User: How does this nanobody sit on its target, a multi-ubiquitin domain-containing protein from Gammaproteobacteria?

Target: MQHEHGNKGQGAEHQPETKHIIVNARQKPFDGDRITYQQVVALAFPGDDNPEIIYTVSFVGPNILDGTLAEGQSVAIRNGMKFDVKKTNRS

Starting nanobody: QLQLVESGGGLVQAGGSMRLSCAASGSIEFMTMGWHRQAPGKQRELVAAIFASYTLYDDSVKGRFTISRDNTKNTVYLQMNSLKVEDTAVYYCARILFGFSDSNAYWGQGTQVTVSS

In silico complex, binder last:
Amino acid sequence: MQHEHGNKGQGAEHQPETKHIIVNARQKPFDGDRITYQQVVALAFPGDDNPEIIYTVSFVGPNILDGTLAEGQSVAIRNGMKFDVKKTNRS
Amino acid sequence: QLQLVESGGGLVQAGGSMRLSCAASGSIEFMTMGWHRQAPGKQRELVAAIFASYTLYDDSVKGRFTISRDNTKNTVYLQMNSLKVEDTAVYYCARILFGFSDSNAYWGQGTQVTVSS
Repeated sequence: MQHEHGNKGQGAEHQPETKHIIVNARQKPFDGDRITYQQVVALAFPGDDNPEIIYTVSFVGPNILDGTLAEGQSVAIRNGMKFDVKKTNRS
Repeated sequence: QLQLVESGGGLVQAGGSMRLSCAASGSIEFMTMGWHRQAPGKQRELVAAIFASYTLYDDSVKGRFTISRDNTKNTVYLQMNSLKVEDTAVYYCARILFGFSDSNAYWGQGTQVTVSS
């Protein structure tokens, strides 16, 4: 499989591939090595633009520590990772 | 291997408008796509990025540039309005693997945009 050039760093996978993650119990394809808070929210609630909503993002996966994502954060992605995204309103 | 081909660049007067296109050789639906630029003597910088319906812009282009995509045509666009001389650069389409980072991205060949006063 040929893949070209670019600014791919040393030690990265030679062939980036679509991964399959689970977001709020729905399987989602995703192309990338890391996923951000905003990308997870966009998968969970497509087109949602209500500024009053606060999103809580947590994740688990095979052989990784579970955790949370806040705005400005990202996590390395692997097949089978599960993300829970919950909406809350400011109170 | 996904190939990216930029087009639509050229010469434009300050205050003018221009639309860049990036044709991909395959589906971009699940990808994070972006536009970067490199002015002479400067480092390449992210201009705009799109993932699904989410868009992100560099502060220097907010309100003037709009990134969009057409998944049926495997094409990403950059609409550039109110162009300034400092927007002169080679513009690159990118497939971004690390969130919205300009690290670990795959680039096209670029298209020159020249803004004259």

Advisor: All three binding loops take part. In CDR1, Phe30, Met31 and Thr32 meet target Pro29, Asp31 and Gln39. In CDR2, Phe51 and Tyr54 lie against a target helix. In CDR3, Arg95 forms a salt bridge with target Asp31, and Leu97 makes backbone hydrogen bonds with target Asp33 and Arg34. Numbering is sequential along each chain, with no antibody scheme.

Structures and outcomes alike are computed and have no experimental confirmation. Each round makes swaps in the reference, the best nanobody so far, and is compared with it.

User: Predict the consequence of Phe100Tyr, Asp102Glu and Tyr106Glu for target engagement. In CDR3, Phe100 rests on target Gln39, Asp102 grazes target Asn7, and Tyr106 lies against target Pro16.

Advisor: Much weaker engagement is predicted. The nanobody cannot be placed reliably, so no contacts show which swap is responsible.

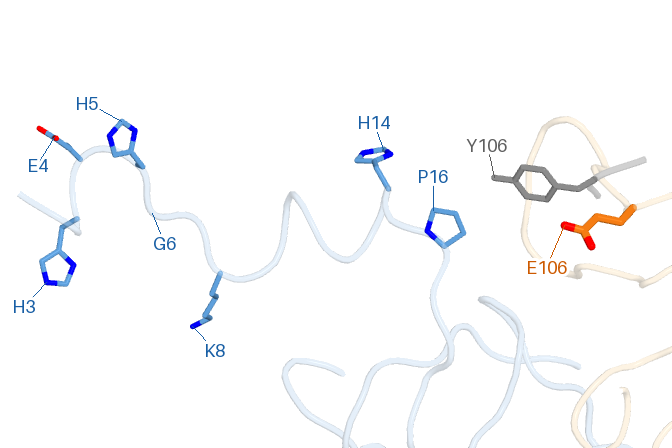
Tyr106Glu near target His14 and Pro16, with the old side chain gray, the new one orange and target residues blue. These views use one predicted model apiece and draw its polar contacts as dashes; only those that persist from model to model count as bonds in the text.

User: Does Met31Ser improve recognition? This CDR1 methionine leans on target Asp31.

Advisor: Yes, predicted recognition improves, and the variant becomes the reference. Ser31 hydrogen-bonds to target Asp31, while nanobody Gln1 gains contact with target Gln15. A small hydroxyl probably suits the carboxylate better than a long, greasy side chain does.

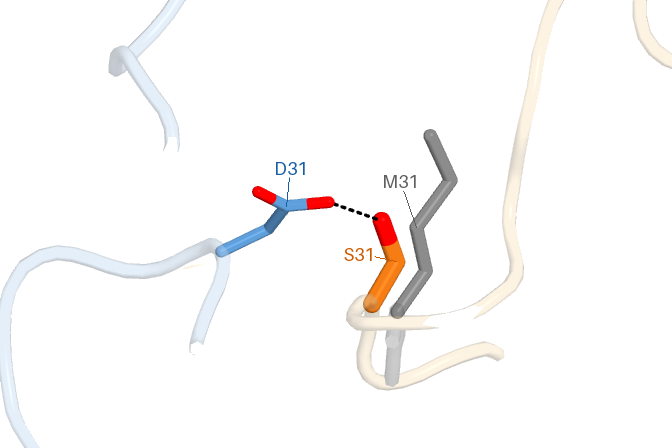
Met31Ser beside target Asp31.

User: Phe51 in CDR2 nestles among target Phe30, Gln39, Ala42 and Leu43. Does Phe51Ser weaken or strengthen binding?

Advisor: It greatly weakens predicted binding, leaving no dependable pose. Serine is probably too small and polar to cover this largely hydrophobic patch between strand and helix.

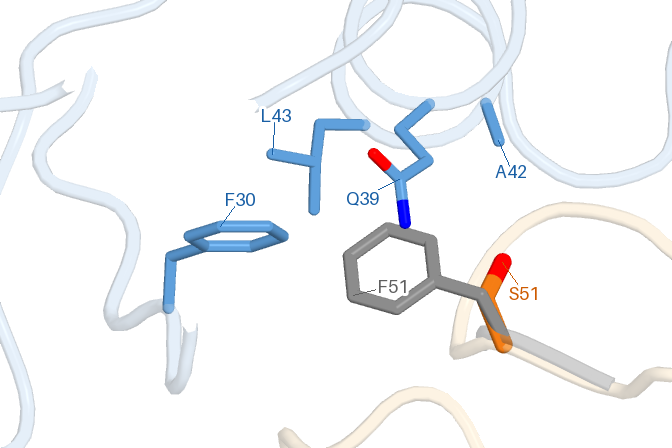
Phe51Ser laid onto the earlier pose, with target Phe30, Gln39, Ala42 and Leu43.

User: Verdict on Gly99Tyr? This CDR3 glycine only brushes target Arg34, Thr36 and Gln39.

Advisor: Strongly detrimental in the prediction, with no trustworthy placement. There may be no room for a ring here, or the loop may need glycine's backbone freedom.

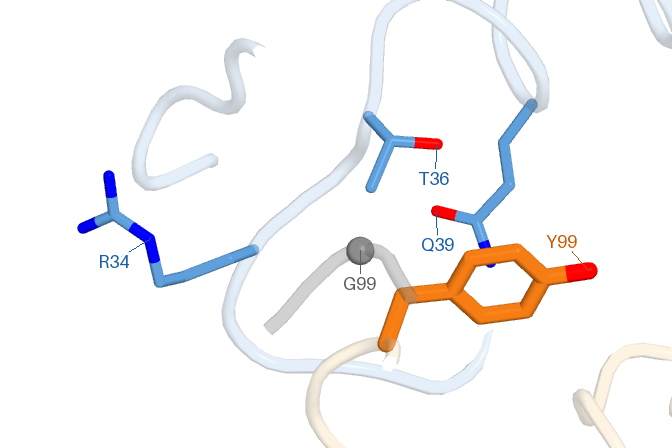
Gly99Tyr with target Arg34, Thr36 and Gln39.

User: Do Phe30Leu, Arg95Phe and Tyr106Asn together improve on the reference? Nanobody Phe30 covers target Pro29 and Phe30 and bonds to the backbone of target Asp31. Arg95 meets target Pro16 and Asp31, while Tyr106 touches target Gly6 and bonds to the backbone of target His14.

Advisor: No, they are a large predicted step backward, and the pose becomes uncertain. Removing the Arg95 salt bridge is a plausible cause, but the round does not isolate it.

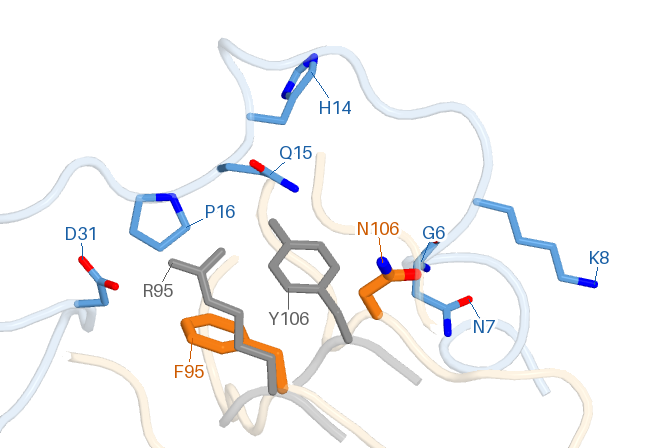
Tyr106Asn and Arg95Phe laid onto the earlier pose, near target Gly6, His14, Pro16 and Asp31.

User: Predict what Phe100Pro does to engagement. The CDR3 ring currently rests on target Gln39.

Advisor: Weaker engagement is expected. Pro100 finds no lasting contact and the nanobody shifts, losing the Arg95 salt bridge and Leu97's backbone bond to target Asp33. Besides removing the ring, proline may bend the loop out of register.

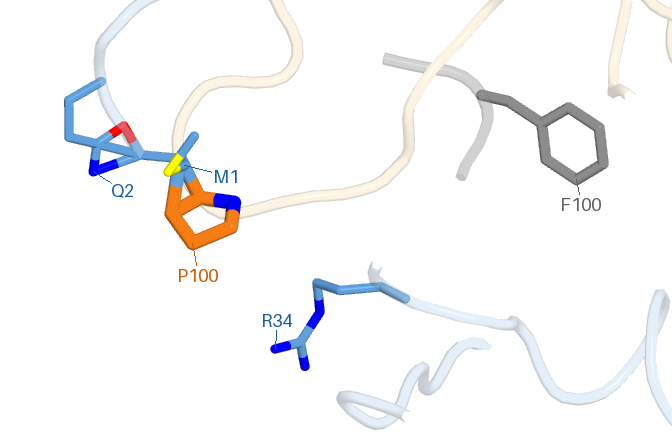
Phe100Pro with the old binder laid onto the new pose, showing target Met1, Gln2 and Arg34.

User: Does Phe51Leu give better recognition? The old ring contacts target Phe30, Gln39, Ala42 and Leu43.

Advisor: Yes, modelled recognition improves, and Leu51 joins Ser31 in the reference. Leucine keeps those contacts except target Ala42. As the pose shifts, nanobody Tyr54 picks up that alanine and hydrogen-bonds to target Gln38, while Leu97 loses its backbone bonds to the target. Unlike serine, leucine preserves hydrophobic cover, and the gain may come from the resettling.

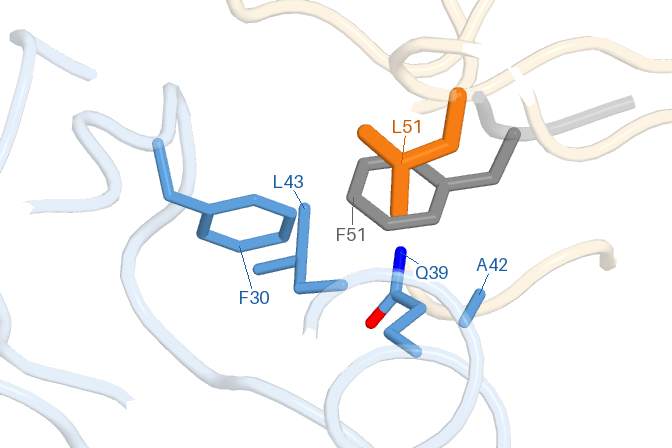
Phe51Leu among target Phe30, Gln39, Ala42 and Leu43.

User: Verdict on Glu29Arg, Leu51Phe and Ser53Gly? Glu29 in CDR1 has no consistent partner, Leu51 covers target Phe30, Gln39 and Leu43, and Ser53 in CDR2 skims target Pro46.

Advisor: Highly detrimental, as computed. Phe51 regains target Ala42, but neither Arg29 nor Gly53 holds a contact, and the shifted nanobody loses hydrogen bonds to target Gln38 and Gln39. Since Phe51 served in earlier references, the other swaps may contribute to the drop.

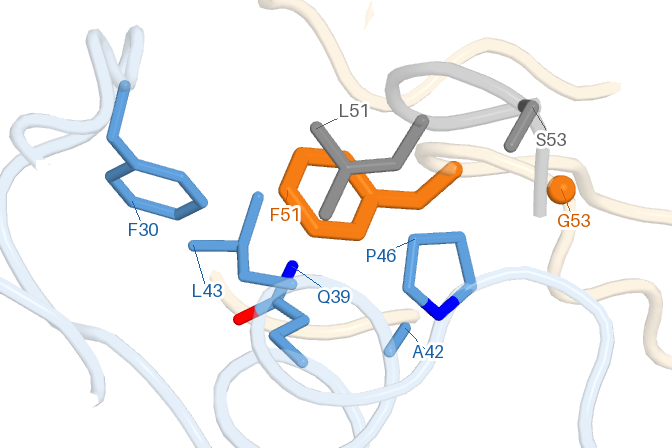
Leu51Phe and Ser53Gly with target Phe30, Gln39, Ala42, Leu43 and Pro46.

User: Is a variant with Phe30Tyr, Leu51Phe and Phe98Gly an improvement? Nanobody Phe30 lies on target Pro29 and Phe30, Leu51 on the hydrophobic patch, and Phe98 in CDR3 on target Arg34, Thr36 and Ser74.

Advisor: No, it is predicted to be roughly equal, so the reference stays. Tyr30 and Phe51 keep their predecessors' contacts, while Gly98 hardly reaches target Arg34. The pose moves, and nanobody Ser53 bonds to the backbone of target Gly47. Gains and losses may cancel.

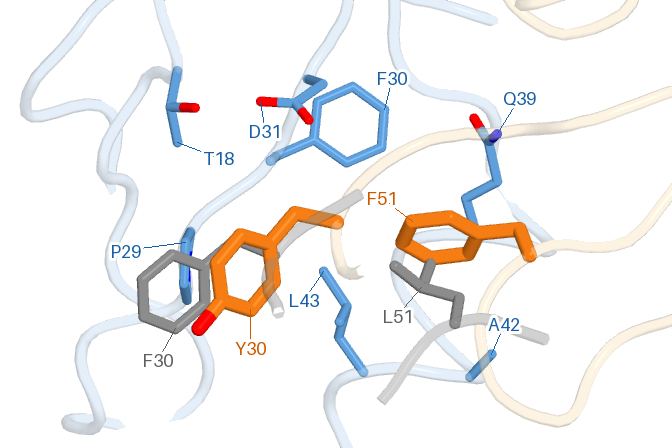
Phe30Tyr and Leu51Phe with target Pro29, Phe30, Asp31, Gln39 and Leu43.

User: Predict engagement after Tyr54Phe, Leu97Arg and Phe100Glu. Tyr54 bonds to target Gln38 and touches target Ala42, Leu97 meets target Pro16, and Phe100 lies along target Gln38 and Gln39.

Advisor: Far weaker engagement is expected, and no reliable arrangement emerges. Two hydrophobic contact residues become charged and a bonding hydroxyl disappears; any of these could matter.

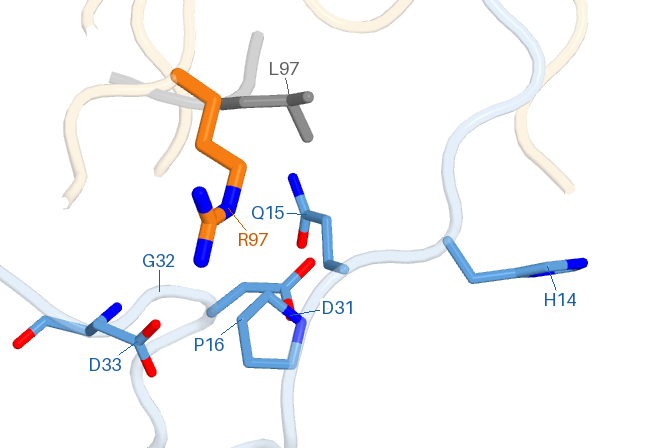
Leu97Arg near target Pro16, Asp31, Gly32 and Asp33.

User: Does Phe98Asp alone improve recognition? It replaces the ring lying across target Arg34, Thr36 and Ser74.

Advisor: No, predicted recognition worsens. Asp98 still touches target Arg34 but sits near the like charge of target Asp33. The shifted pose restores Leu97's backbone bonds and loses Ser31's backbone bond to target Asp31. In this background, repulsion and reduced packing may outweigh the gains.

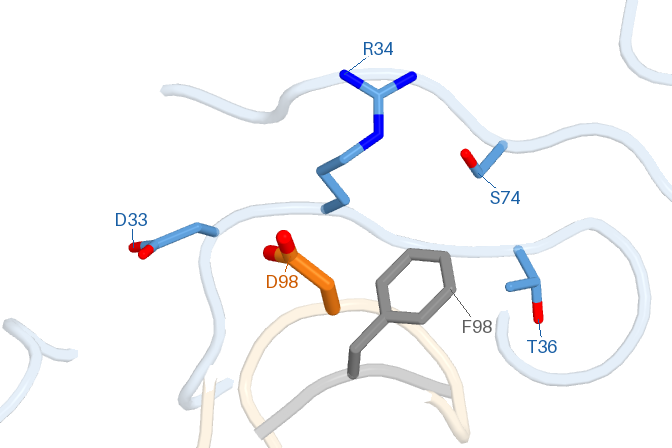
Phe98Asp with target Asp33, Arg34, Thr36 and Ser74.

User: Do Phe30Ile, Phe98Leu and Tyr106Asp weaken or strengthen binding? Nanobody Phe30 covers target Pro29 and Phe30, Phe98 spans target Arg34, Thr36 and Ser74, and Tyr106 now touches target Gly9.

Advisor: They sharply weaken computed binding. Three aromatic rings go at once, and without a credible pose their contributions cannot be separated.

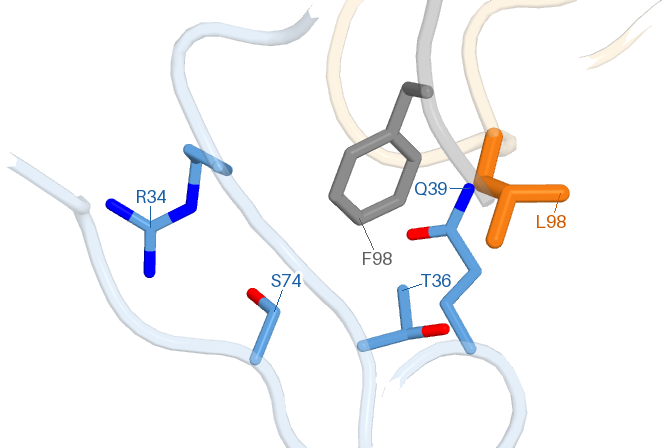
Phe98Leu laid onto the earlier pose, with target Arg34, Thr36, Gln39 and Ser74.

User: Verdict on Phe98Trp, at that same contact with target Arg34, Thr36 and Ser74?

Advisor: Strongly detrimental, by prediction. Tryptophan keeps target Arg34 and Thr36 but loses target Ser74. The larger ring may fit awkwardly, though the contacts do not explain so large a drop.

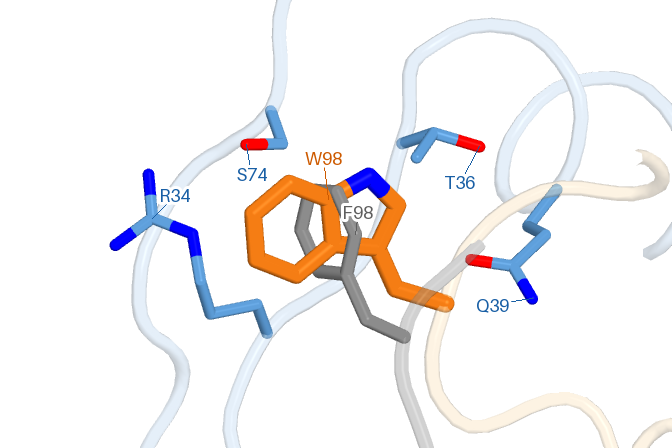
Phe98Trp beside target Arg34, Thr36, Gln39 and Ser74.

User: Would Phe30Tyr, Leu51Phe and Phe98Asp improve on the reference? The old residues sit, respectively, on target Pro29 and Phe30, on the hydrophobic patch, and on target Arg34, Thr36 and Ser74.

Advisor: Yes, an improvement is predicted, and all three swaps enter the reference. Tyr30 keeps the old contacts, Phe51 reaches target Ala42, and Asp98 rests on target Arg34, still near target Asp33. In the shifted pose, nanobody Ser53 bonds to the backbone of target Gly47 and Leu97 meets target Gly32.

Asp98 was unfavorable alone, yet alongside Tyr30 and Phe51 it fares better than Gly98 did. Its value seems to depend on how the other loops seat the nanobody.

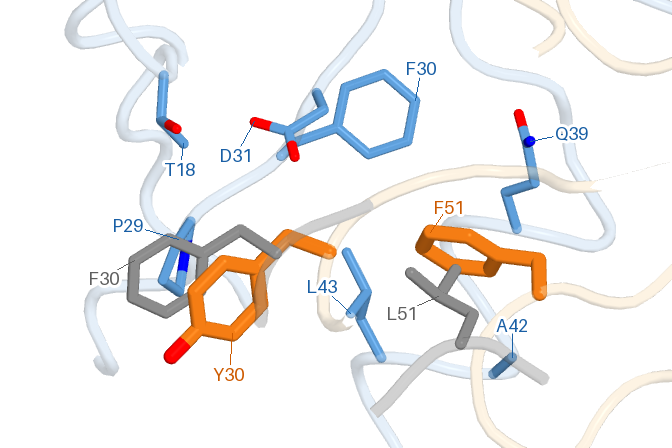
Leu51Phe and Phe30Tyr with target Pro29, Phe30, Gln39, Ala42 and Leu43.

User: Predict the effect of Tyr30Phe, Phe51Leu and Leu97Phe. Tyr30 lies on target Pro29 and Phe30, Phe51 fills the hydrophobic patch, and Leu97 touches target Gly32 while bonding to the neighboring target backbone.

Advisor: Engagement is predicted to weaken. Nanobody Phe30 keeps the contacts, Leu51 loses target Ala42, and Phe97 retains the backbone bonds while adding target Ala12, Gln15 and Pro16. More contacts need not mean a better design. Asp98 is back in the setting where it fared poorly, so Phe97 may not be the cause.

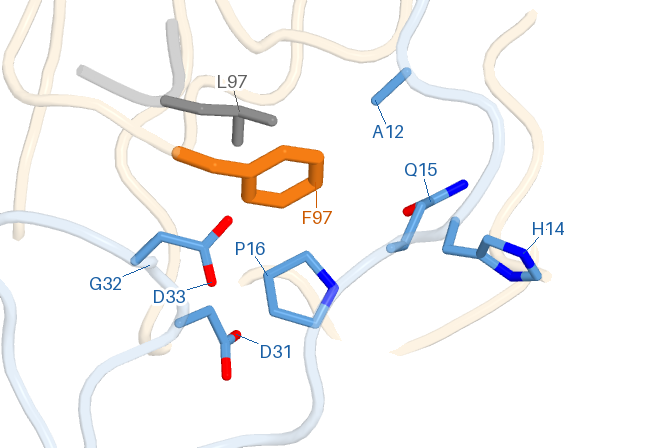
Leu97Phe with target Ala12, Gln15, Pro16, Gly32 and Asp33.

User: Do Asp98Ser, Gly99Ala and Asn104Ser improve recognition? In CDR3, Asp98 leans on target Arg34, Gly99 bonds to that residue's backbone, and Asn104 hydrogen-bonds to target Asp33.

Advisor: No, modelled recognition worsens greatly. The pose moves; Ser98 still meets target Arg34, but Ala99 only grazes the surface and Ser104 has no stable partner. Lost hydrogen bonds are a likely cost. As with Gly99Tyr, the result fits a need for glycine, though here that swap is not isolated.

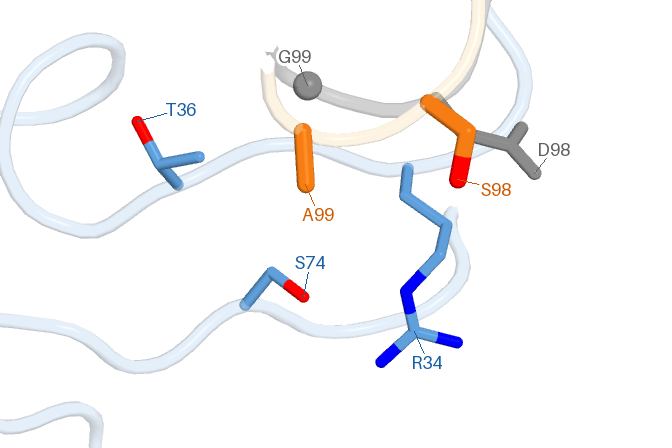
Asp98Ser and Gly99Ala with the old binder laid onto the new pose, near target Arg34, Thr36 and Ser74.

User: Thr32 in CDR1 hydrogen-bonds to target Gln39. Does Thr32Ala weaken or strengthen binding?

Advisor: It weakens predicted binding. Alanine scarcely reaches that glutamine. Despite new contacts elsewhere, Phe51 loses target Ala42 and Gly99 loses its bond to target Arg34. The threonine hydroxyl probably helps hold the nanobody against the helix.

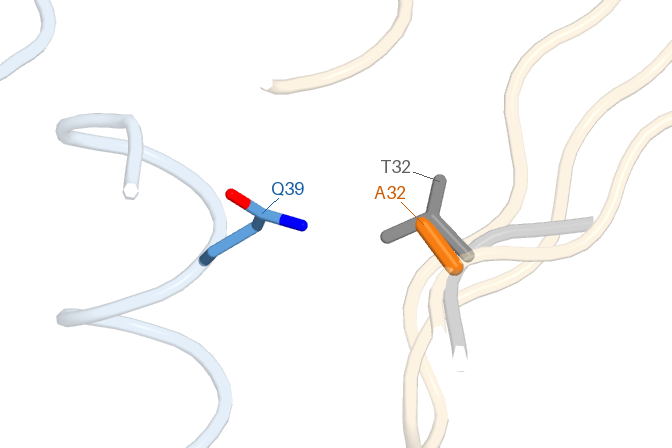
Thr32Ala beside target Gln39.

User: Verdict on Tyr106Gly? This CDR3 tyrosine now just brushes target His14.

Advisor: Neutral in the prediction, so the reference keeps Tyr106. Glycine makes no persistent contact, and the ring apparently contributes little in this pose.

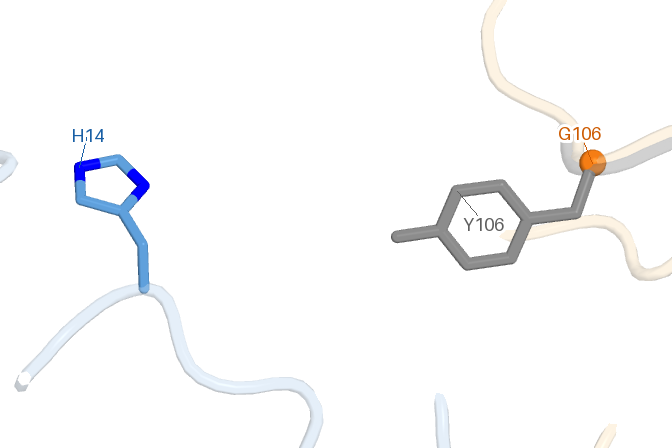
Tyr106Gly near target His14.

User: Which design ranks best overall?

Advisor: The one carrying Phe30Tyr, Met31Ser and Phe98Asp relative to the start. It ranks far above the starting design, with a confidently predicted interface.

Its sequence is: QLQLVESGGGLVQAGGSMRLSCAASGSIEYSTMGWHRQAPGKQRELVAAIFASYTLYDDSVKGRFTISRDNTKNTVYLQMNSLKVEDTAVYYCARILDGFSDSNAYWGQGTQVTVSS

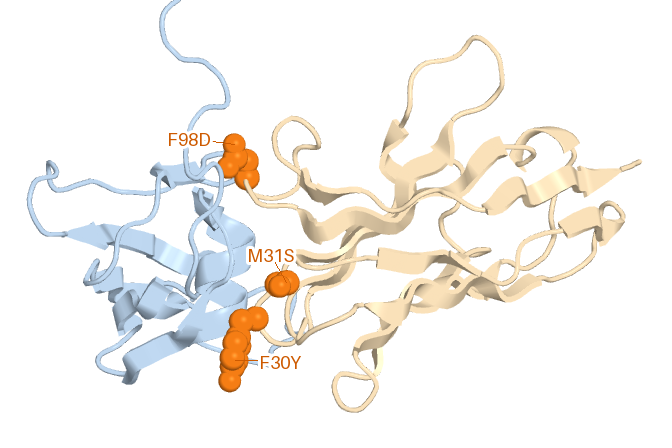
The whole final complex, with the target pale blue, the binder pale orange and side chains that differ from the start as orange spheres.

User: What does this target want from a binder?

Advisor: The predictions favor a hydrophobic anchor surrounded by well-placed polar contacts. Nanobody position 51 suits phenylalanine or leucine, depending on the other swaps, against target Phe30, Gln39 and Leu43. Aromatic rings at nanobody positions 30, 54 and 100 cover target Pro29, Gln38 and Gln39, respectively.

Target Asp31 is best met by a small hydroxyl at nanobody position 31, alongside the positive charge of Arg95, and target Gln39 by the hydroxyl of Thr32. The best design also bonds Ser53 to target Gly47, Asn104 to target Asp33, and the backbones of Leu97 and Gly99 to the stretch around target Arg34. Aspartate at nanobody position 98 is favored only in the variant with Tyr30 and Phe51, where the ring at 106 appears dispensable.

In the nanobody, the predictions argue against serine at 51, alanine at 32, tryptophan at 98, bulk at 99 and proline at 100.